Designing a minibinder against a HicA family toxin

The starting design is a 71-residue helical minibinder that rests its second and third helices against the target, a type II toxin-antitoxin system HicA family toxin from Chloroflexota. All structures and outcomes here come from computation, and no affinity has been measured.

Target sequence: MTMARRERRIERLRRSQTDVSPEQLRAALESVGFELVNIVGSHWHYRHPARPGLVSVPFRRPIKRTYVREALEAIDEVMNDGDG

Starting binder sequence: SPEAERILNEYIGRMDELAKAAASDDDIEALESEMHSVLQSKGFSDEETARALFRLYLFMKQMVAYYAALR

In silico complex, binder last:
């Protein structure tokens, strides 16, 4: 995936957090280095080596906005590599 | 369920074709989304759907790696 395509995919999610599919959210997480580490029930759990904790992707359409926001926050944390 | 297995097997075959053709991440995502929609339309639970899509995902990872190694 090119850098421009990755950035466009993530920016689209930031602008619209309704009607998000689990496949879209999973692809965004994986594009910045999150890895699938476990499945529990209908949820896929991702982890990134640069941060603590898991990010959950529920396999239901559409995904509740809270899950989308949490995933985007985690993506921002690993992409910014800011003061963290 | 036997019906979920039949559906998964169909999508596994189509995913193999995409991996062999070095299809884009977008094409792979679209195929996964299609299977997700089919399973939901047939009334499978979210858990059954998540497990079936996980199996397709693992197959995709294996075949993408396999075909990349052949190049």
């Amino acid at each position: 995936m090119t850098m421009a395509r990755r950035e466009r995919r993530i920016e689209r999610l930031r602008r619209s957090q309704t009607d998000v599919s689990p496949e879209q959210l999973r692809a965004a997480l994986e594009s910045v280095g999150f890895e699938l580490v476990n499945i529990v029930g209908s949820h896929w759990h991702y982890r990134h080596p640069a941060r603590p904790g898991l990010v959950s992707v529920p396999f239901r359409r559409p995904i509740k906005r809270t899950y989308v926001r949490e995933a985007l926050e985690a993506i921002d944390e690993v992409m910014n590599d800011g003061d963290g | 369920s036997p019906e979920a297995e039949r559906i998964l097997n169909e999508y596994i075959g189509r995913m193999d074709e995409l991996a062999k053709a070095a299809a884009s991440d977008d094409d792979i995502e679209a195929l996964e989304s299609e299977m997700h929609s089919v399973l939901q339309s047939k009334g499978f639970s979210d858990e059954e759907t998540a497990r079936a899509l996980f199996r397709l995902y693992l197959f995709m990872k294996q075949m993408v790696a396999y075909y990349a190694a052949l190049r």

The binder's helix 2 faces a charged surface that includes the target's Arg9, Glu23, Arg26 and Arg61. Helix 3 lies across the target's Leu36, Ile39, Trp44 and Phe59, reaching target Arg60 at one end and target Glu30 at the other. Each round mutates the working design, the best binder so far, and is judged against it.

1. Do T49I and R51Q damage binding to the target? Binder Thr49 has no steady contact, and Arg51 only grazes target Ile39. They don't; predicted binding improves, and both are carried forward. Ile49 still makes no steady contact, while Gln51 brushes target Ile39 and Gly41. Elsewhere, binder Asp46 gains packing on target Phe59, while His36 loses it and Tyr57 slips off target Arg26. These shifts do not clearly explain the gain.

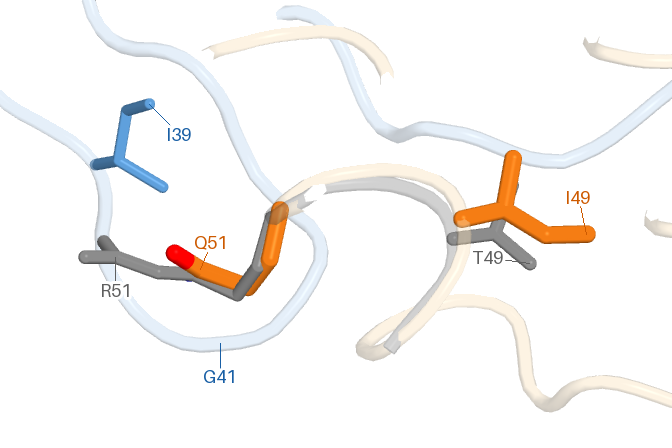
R51Q and T49I are shown near target Ile39 and Gly41, with old side chains gray, new ones orange and target residues blue. The close-ups each come from a single predicted structure, whose polar contacts are dashed; the text counts only contacts that most of the models share.

2. What do E29N, D46Y and Y57W do to affinity? Binder Glu29 pairs with target Arg9 and packs on Glu23, and Asp46 lies against target Phe59 and Arg60. Tyr57 hydrogen-bonds to target Glu30 while resting on Leu36 and Trp44. Predicted affinity falls sharply, and the variant finds no reliable placement. Removing two acids beside arginines could be responsible, as could trading tyrosine's hydroxyl for a bulkier ring.

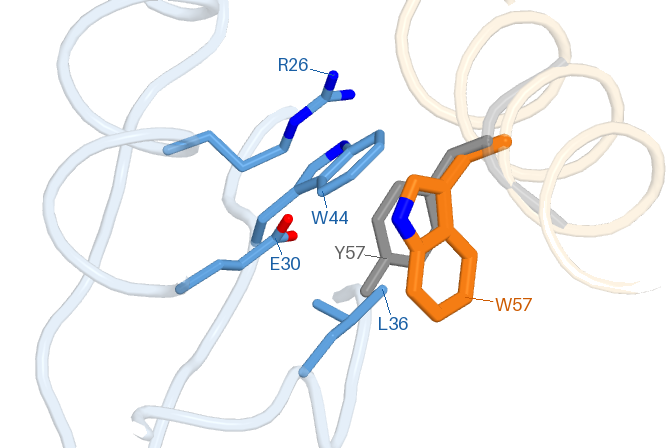
Y57W is shown with target Arg26, Glu30, Leu36 and Trp44.

3. What happens to binding with E29Y, S37A and Q40D? Binder Glu29 forms a salt bridge with target Arg9, Ser37 hydrogen-bonds to target Arg61, and Gln40 skims that same arginine. Predicted binding stays about level, so the working design is unchanged. Tyr29 packs on target Arg26, Ala27 and Glu30, hydrogen-bonding to the last. Ala37 hardly reaches Arg61, and Asp40 has no steady partner. The new aromatic packing may offset the lost polar bonds.

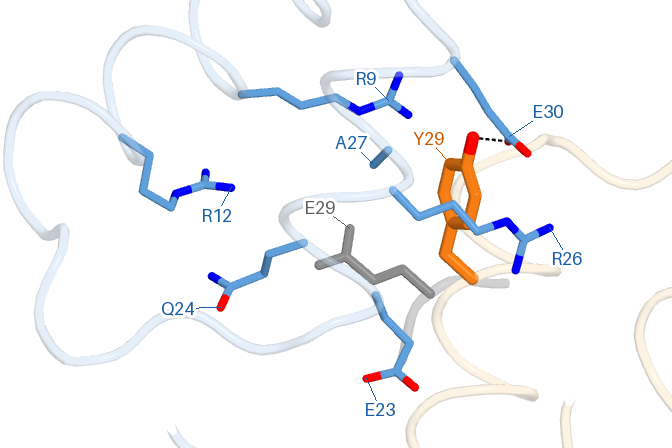
E29Y is shown with target Arg9, Glu23, Arg26, Ala27 and Glu30.

4. Do E32A, E47R and L53F weaken binding? Binder Glu32 pairs with target Arg26, Glu47 lies on target Gly41, and Leu53 on target Phe59. They do; predicted binding suffers badly, and the model cannot seat the binder with confidence. Alanine cannot keep the salt bridge, arginine adds positive charge near an arginine-rich surface, and phenylalanine may crowd Phe59. Any of these could contribute.

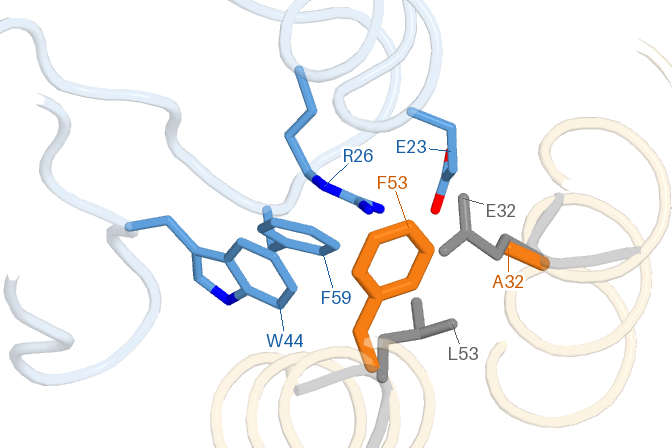
L53F and E32A, laid onto the earlier design's pose, are shown with target Glu23, Arg26, Trp44 and Phe59.

5. What do S33Q and D46E do to affinity? Binder Ser33 hydrogen-bonds to target Arg61, and Asp46 packs on target Phe59 and Arg60. They lower predicted affinity and are dropped. Gln33 hydrogen-bonds to target Ser21, packs on Glu23 and holds Arg61 through a backbone bond, while Glu46 retains only Arg60. The added contacts bring no net benefit, perhaps because glutamine fits awkwardly where serine sat.

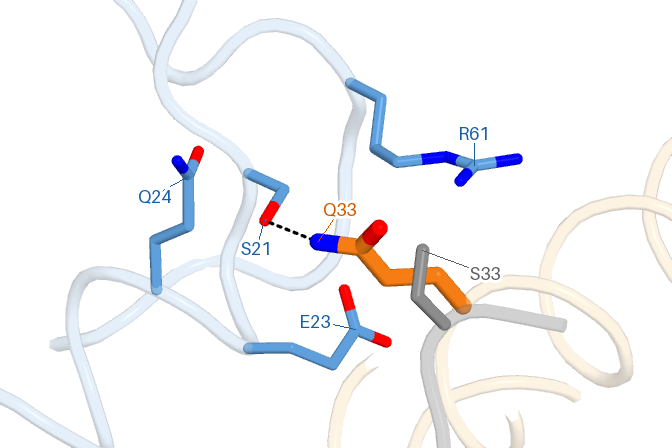
S33Q is shown with target Ser21, Glu23, Gln24 and Arg61.

6. What happens to binding with Q40E, D46E and L53A? Binder Gln40 grazes target Arg61, Asp46 touches target Phe59 and Arg60, and Leu53 packs on Phe59. Binding likely goes up, and all three join the working design. Glu40 forms a salt bridge with Arg61, which the shorter aspartate in round 3 did not. Glu46 keeps Arg60, and Ala53 still meets Phe59, now joined by binder His36 and Ile49. The new charge pair and a closer fit around Phe59 are plausible causes. Since D46E appears here too, S33Q becomes the likelier problem in round 5.

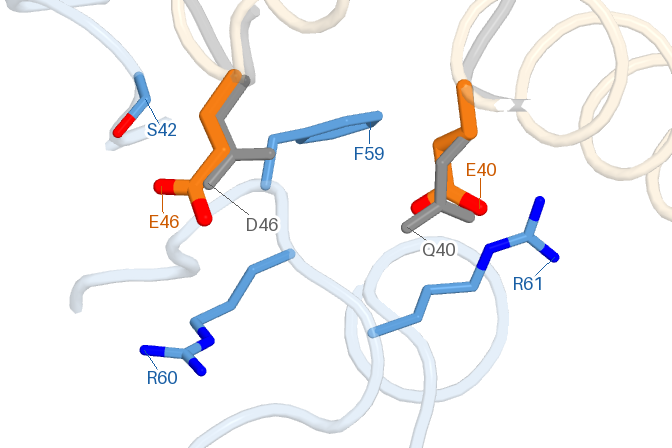
D46E and Q40E are shown with target Ser42, Phe59, Arg60 and Arg61.

7. Do D25W, S37K, A50K and Y57D harm binding? Binder Asp25 has no steady contact, and Ser37 bonds to target Arg61. Ala50 nestles against target Ser42 and Phe59 with a backbone hydrogen bond to Trp44, and Tyr57 spans target Glu30, Leu36 and Trp44. They do; predicted binding is far weaker, with no dependable arrangement of the complex. Lys37 would face an arginine, Lys50 would enter a tight space, and Asp57 would put an acid beside Glu30, so there are several possible causes.

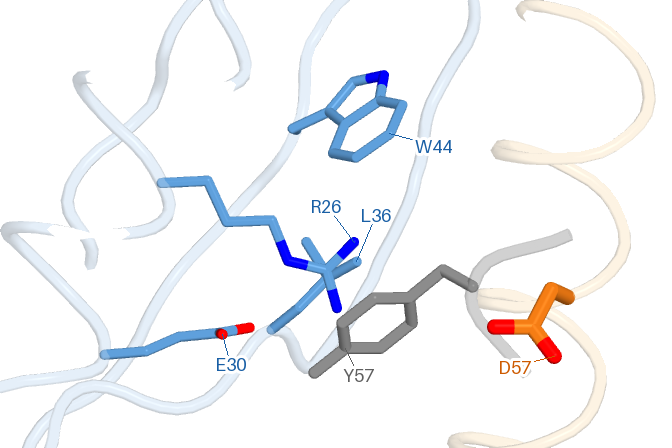
Y57D is shown with target Arg26, Glu30, Leu36 and Trp44.

8. What do H36G and E46Q do to affinity? Binder His36 packs among target Pro22, Phe59 and Arg61 and hydrogen-bonds to Glu23, while Glu46 rests on target Arg60. Computed affinity drops steeply. Gly36 only brushes Arg61, and binder Ser37 loses its bond to that residue. Gln46 still touches Arg60 but carries no charge. Losing the histidine ring probably leaves a gap, and glycine may loosen the helix, though neutralizing position 46 could also matter.

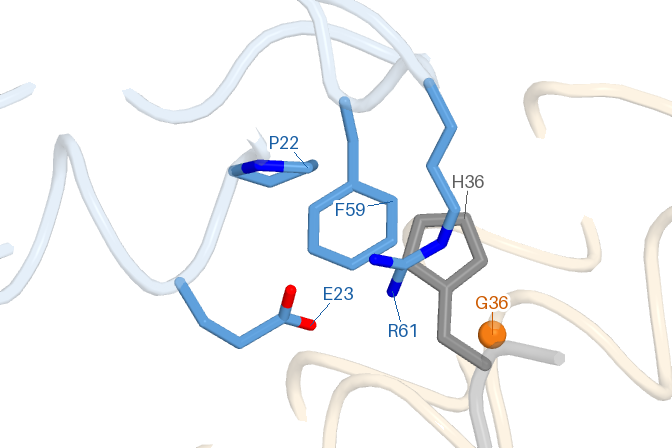
H36G is shown with target Pro22, Glu23, Phe59 and Arg61.

9. What happens to binding with D25L, E32D and E40Q? Binder Asp25 has no regular partner, while Glu32 and Glu40 form salt bridges with target Arg26 and Arg61, respectively. Predicted binding goes far down, and the binder's position becomes uncertain. Aspartate may be too short to reach Arg26, and glutamine lacks the charge to pair with Arg61, so both bridges may fail together.

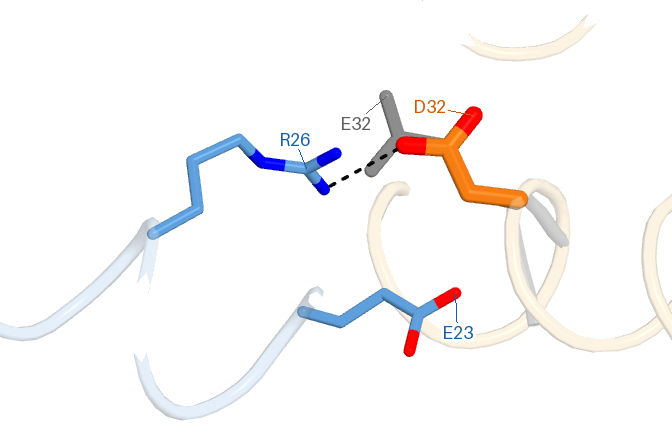
E32D is shown with target Glu23 and Arg26.

10. Do E29N, I49L and Y57H damage binding? Binder Glu29 now only skims target Arg9, Glu23 and their surroundings. Ile49 packs on target Phe59, and Tyr57 covers target Glu30, Leu36 and Trp44. They do; modelled binding suffers heavily. Asn29 has no steady contact, and Leu49 scarcely meets Phe59. His57 keeps the Glu30 hydrogen bond and Trp44 contact but loses Leu36. Binder His36, Ser37 and Glu40 also lose their holds on target Arg61, suggesting that poorer packing on helix 3 unsettles helix 2.

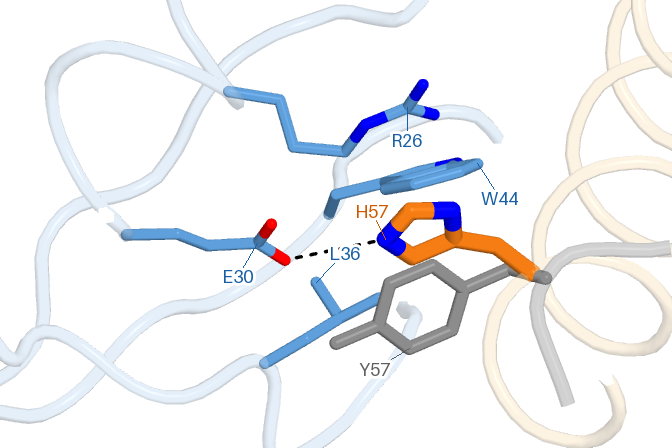
Y57H is shown with target Arg26, Glu30, Leu36 and Trp44.

11. What do S37N and E46K do to affinity? Binder Ser37 hydrogen-bonds to target Arg61, and Glu46 lies against target Arg60. They greatly lower predicted affinity, leaving no trustworthy model of the complex. Repulsion between Lys46 and Arg60 is a reasonable explanation, although the larger Asn37 may also fit poorly.

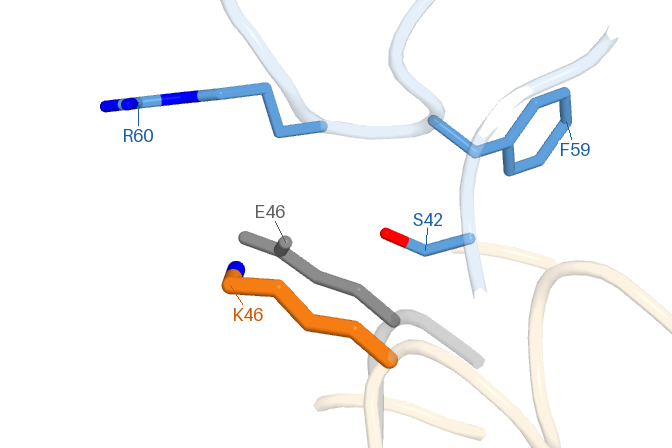
E46K is shown with target Ser42, Phe59 and Arg60.

12. What happens to binding with S33R, E47M, Y57F and K61N? Binder Ser33 bonds to target Arg61, and Glu47 packs on target Gly41. Tyr57 and Lys61 both hold target Glu30, by a hydrogen bond and a salt bridge. Binding likely falls a long way, as no convincing placement emerges. Phe57 lacks the hydroxyl and Asn61 the charge that engaged Glu30, while Arg33 could repel target Arg61. Their separate effects are unknown.

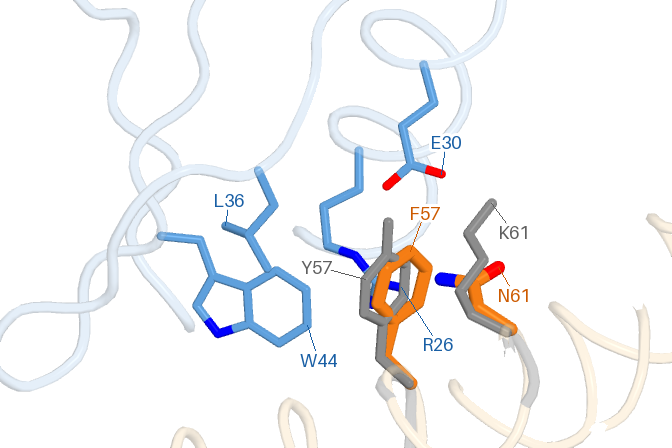
Y57F and K61N, laid onto the earlier design's pose, are shown with target Arg26, Glu30, Leu36 and Trp44.

13. Do E29T, S37Q and Q51R impair binding? Binder Glu29 lightly touches the area around target Glu23, Ser37 bonds to target Arg61, and Gln51 brushes target Ile39 and Gly41. They do; predicted binding declines. Thr29 packs on Glu23 and Arg51 on Ile39, but Gln37 has no steady contact and binder Glu40 loses its bridge to Arg61. Binder Glu32 also comes close to the like-charged Glu23. The looser hold on Arg61 may outweigh the added packing.

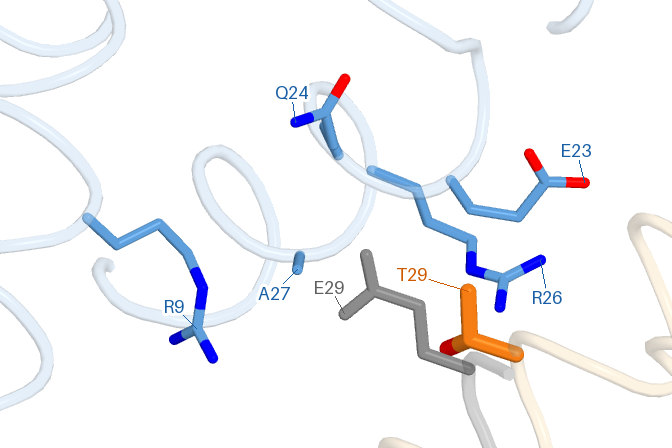
E29T is shown with target Arg9, Glu23, Gln24, Arg26 and Ala27.

14. What do G13S, E46D, A50S and M60K do to affinity? Binder Gly13 and Met60 have no steady target contact, and Glu46 packs on target Arg60. Ala50 sits against target Ser42 and Phe59, with a backbone bond to Trp44. They raise predicted affinity, and all four are kept. Ser50 preserves the packing and hydrogen-bonds to Trp44, plausibly using its hydroxyl. Asp46 grazes Ser42, Phe59 and Arg60, Ser13 stays off the interface, and Lys60 approaches the like-charged target Arg26. A small polar side chain may suit position 50, but no single mutation can take the credit.

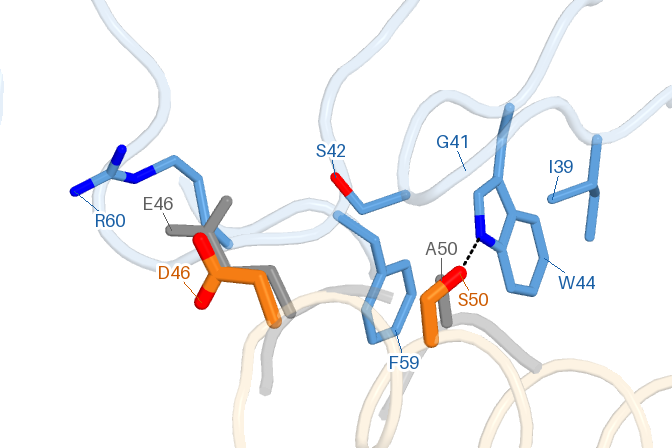
A50S and E46D are shown with target Ser42, Trp44, Phe59 and Arg60.

15. What happens to binding with D46N and K60A? Binder Asp46 lightly touches target Ser42, Phe59 and Arg60, while Lys60 sits near target Arg26. Predicted binding drops greatly. Asn46 makes the same light contacts and Ala60 has no steady partner, so contacts alone do not explain it. An acid at 46 may attract Arg60 even without a close salt bridge, which fits the poor showing of variants carrying tyrosine, glutamine or lysine there.

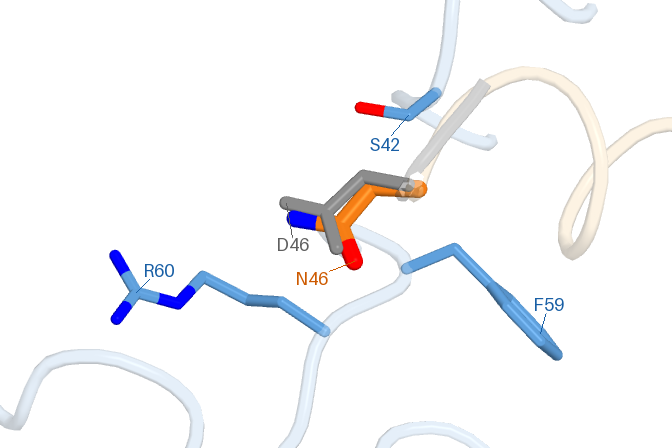
D46N is shown with target Ser42, Phe59 and Arg60.

16. Do E29F, E40K, I49V and S50A hurt binding? Binder Glu29 packs on target Glu23, Glu40 pairs with target Arg61, and Ile49 and Ser50 lie against target Phe59, with Ser50 also bonding to Trp44. They do; predicted binding is much worse. Phe29 packs on target Glu23 and Ala27, but Lys40 and Val49 have no steady contact, and Ala50 returns to a backbone bond. Binder His36 loses target Pro22 and Glu23, and Ser37 loses Arg61. Charge reversal beside Arg61 and thinner packing on Phe59 are likely contributors.

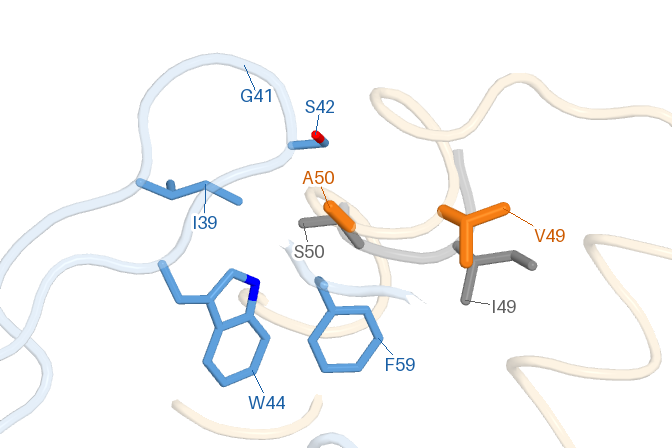
S50A and I49V are shown with target Ser42, Trp44 and Phe59.

17. What do S33D and A65E do to affinity? Binder Ser33 now just brushes target Glu23 and Arg61, and Ala65 has no steady contact. They lower predicted affinity and are dropped. Asp33 sits close to Glu23, binder Glu29 stops packing on that residue, and Glu65 finds no partner. Repulsion between Asp33 and Glu23 is the most apparent explanation.

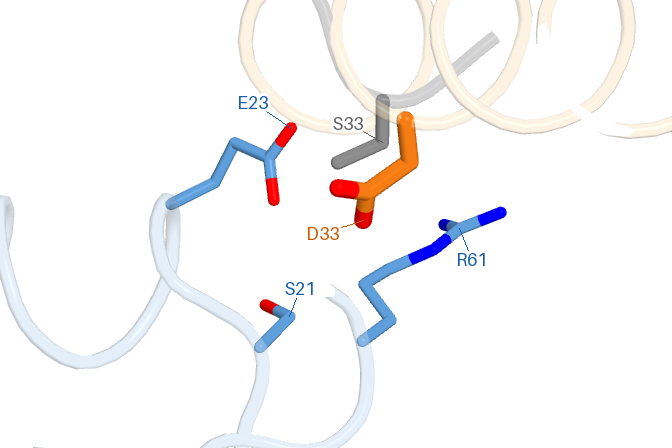
S33D is shown with target Ser21, Glu23 and Arg61.

The best design overall comes from round 14. It carries G13S, Q40E, T49I, A50S, R51Q, L53A and M60K, with position 46 back at its original aspartate. Its interface is modelled with confidence, and it is predicted to bind far better than the start.

Final binder sequence: SPEAERILNEYISRMDELAKAAASDDDIEALESEMHSVLESKGFSDEEISQAAFRLYLFKKQMVAYYAALR

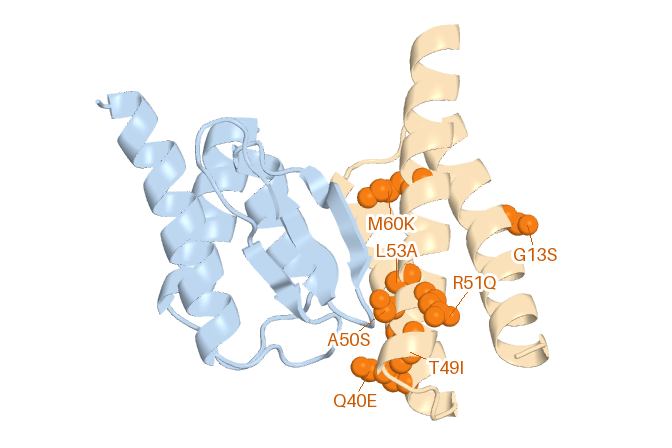
The whole final complex is shown with the target pale blue, the binder pale orange and side chains that differ from the start as orange spheres.

Because mutations always came in groups, the preferences at individual positions are inferences. On helix 3, the predictions favor close nonpolar packing: binder Ile49 on target Phe59, a small Ser50 and Ala53 against Phe59 and Trp44, and Phe54, never varied, over Leu36, Ile39 and Trp44. Binder Tyr57 offers both a ring for that patch and a hydroxyl for target Glu30.

Around this core, the predictions favor acids facing the target's arginines: Glu32 for Arg26, Glu40 for Arg61, and aspartate or glutamate at 46 near Arg60. On helix 2 they also favor His36 among target Pro22, Glu23, Phe59 and Arg61, with compact serines at 33 and 37. They disfavor positive charge at binder positions 37, 40 and 46, a neutral residue at 46, an acid at 33 beside target Glu23, bulk at 50, and replacement of His36 or Tyr57.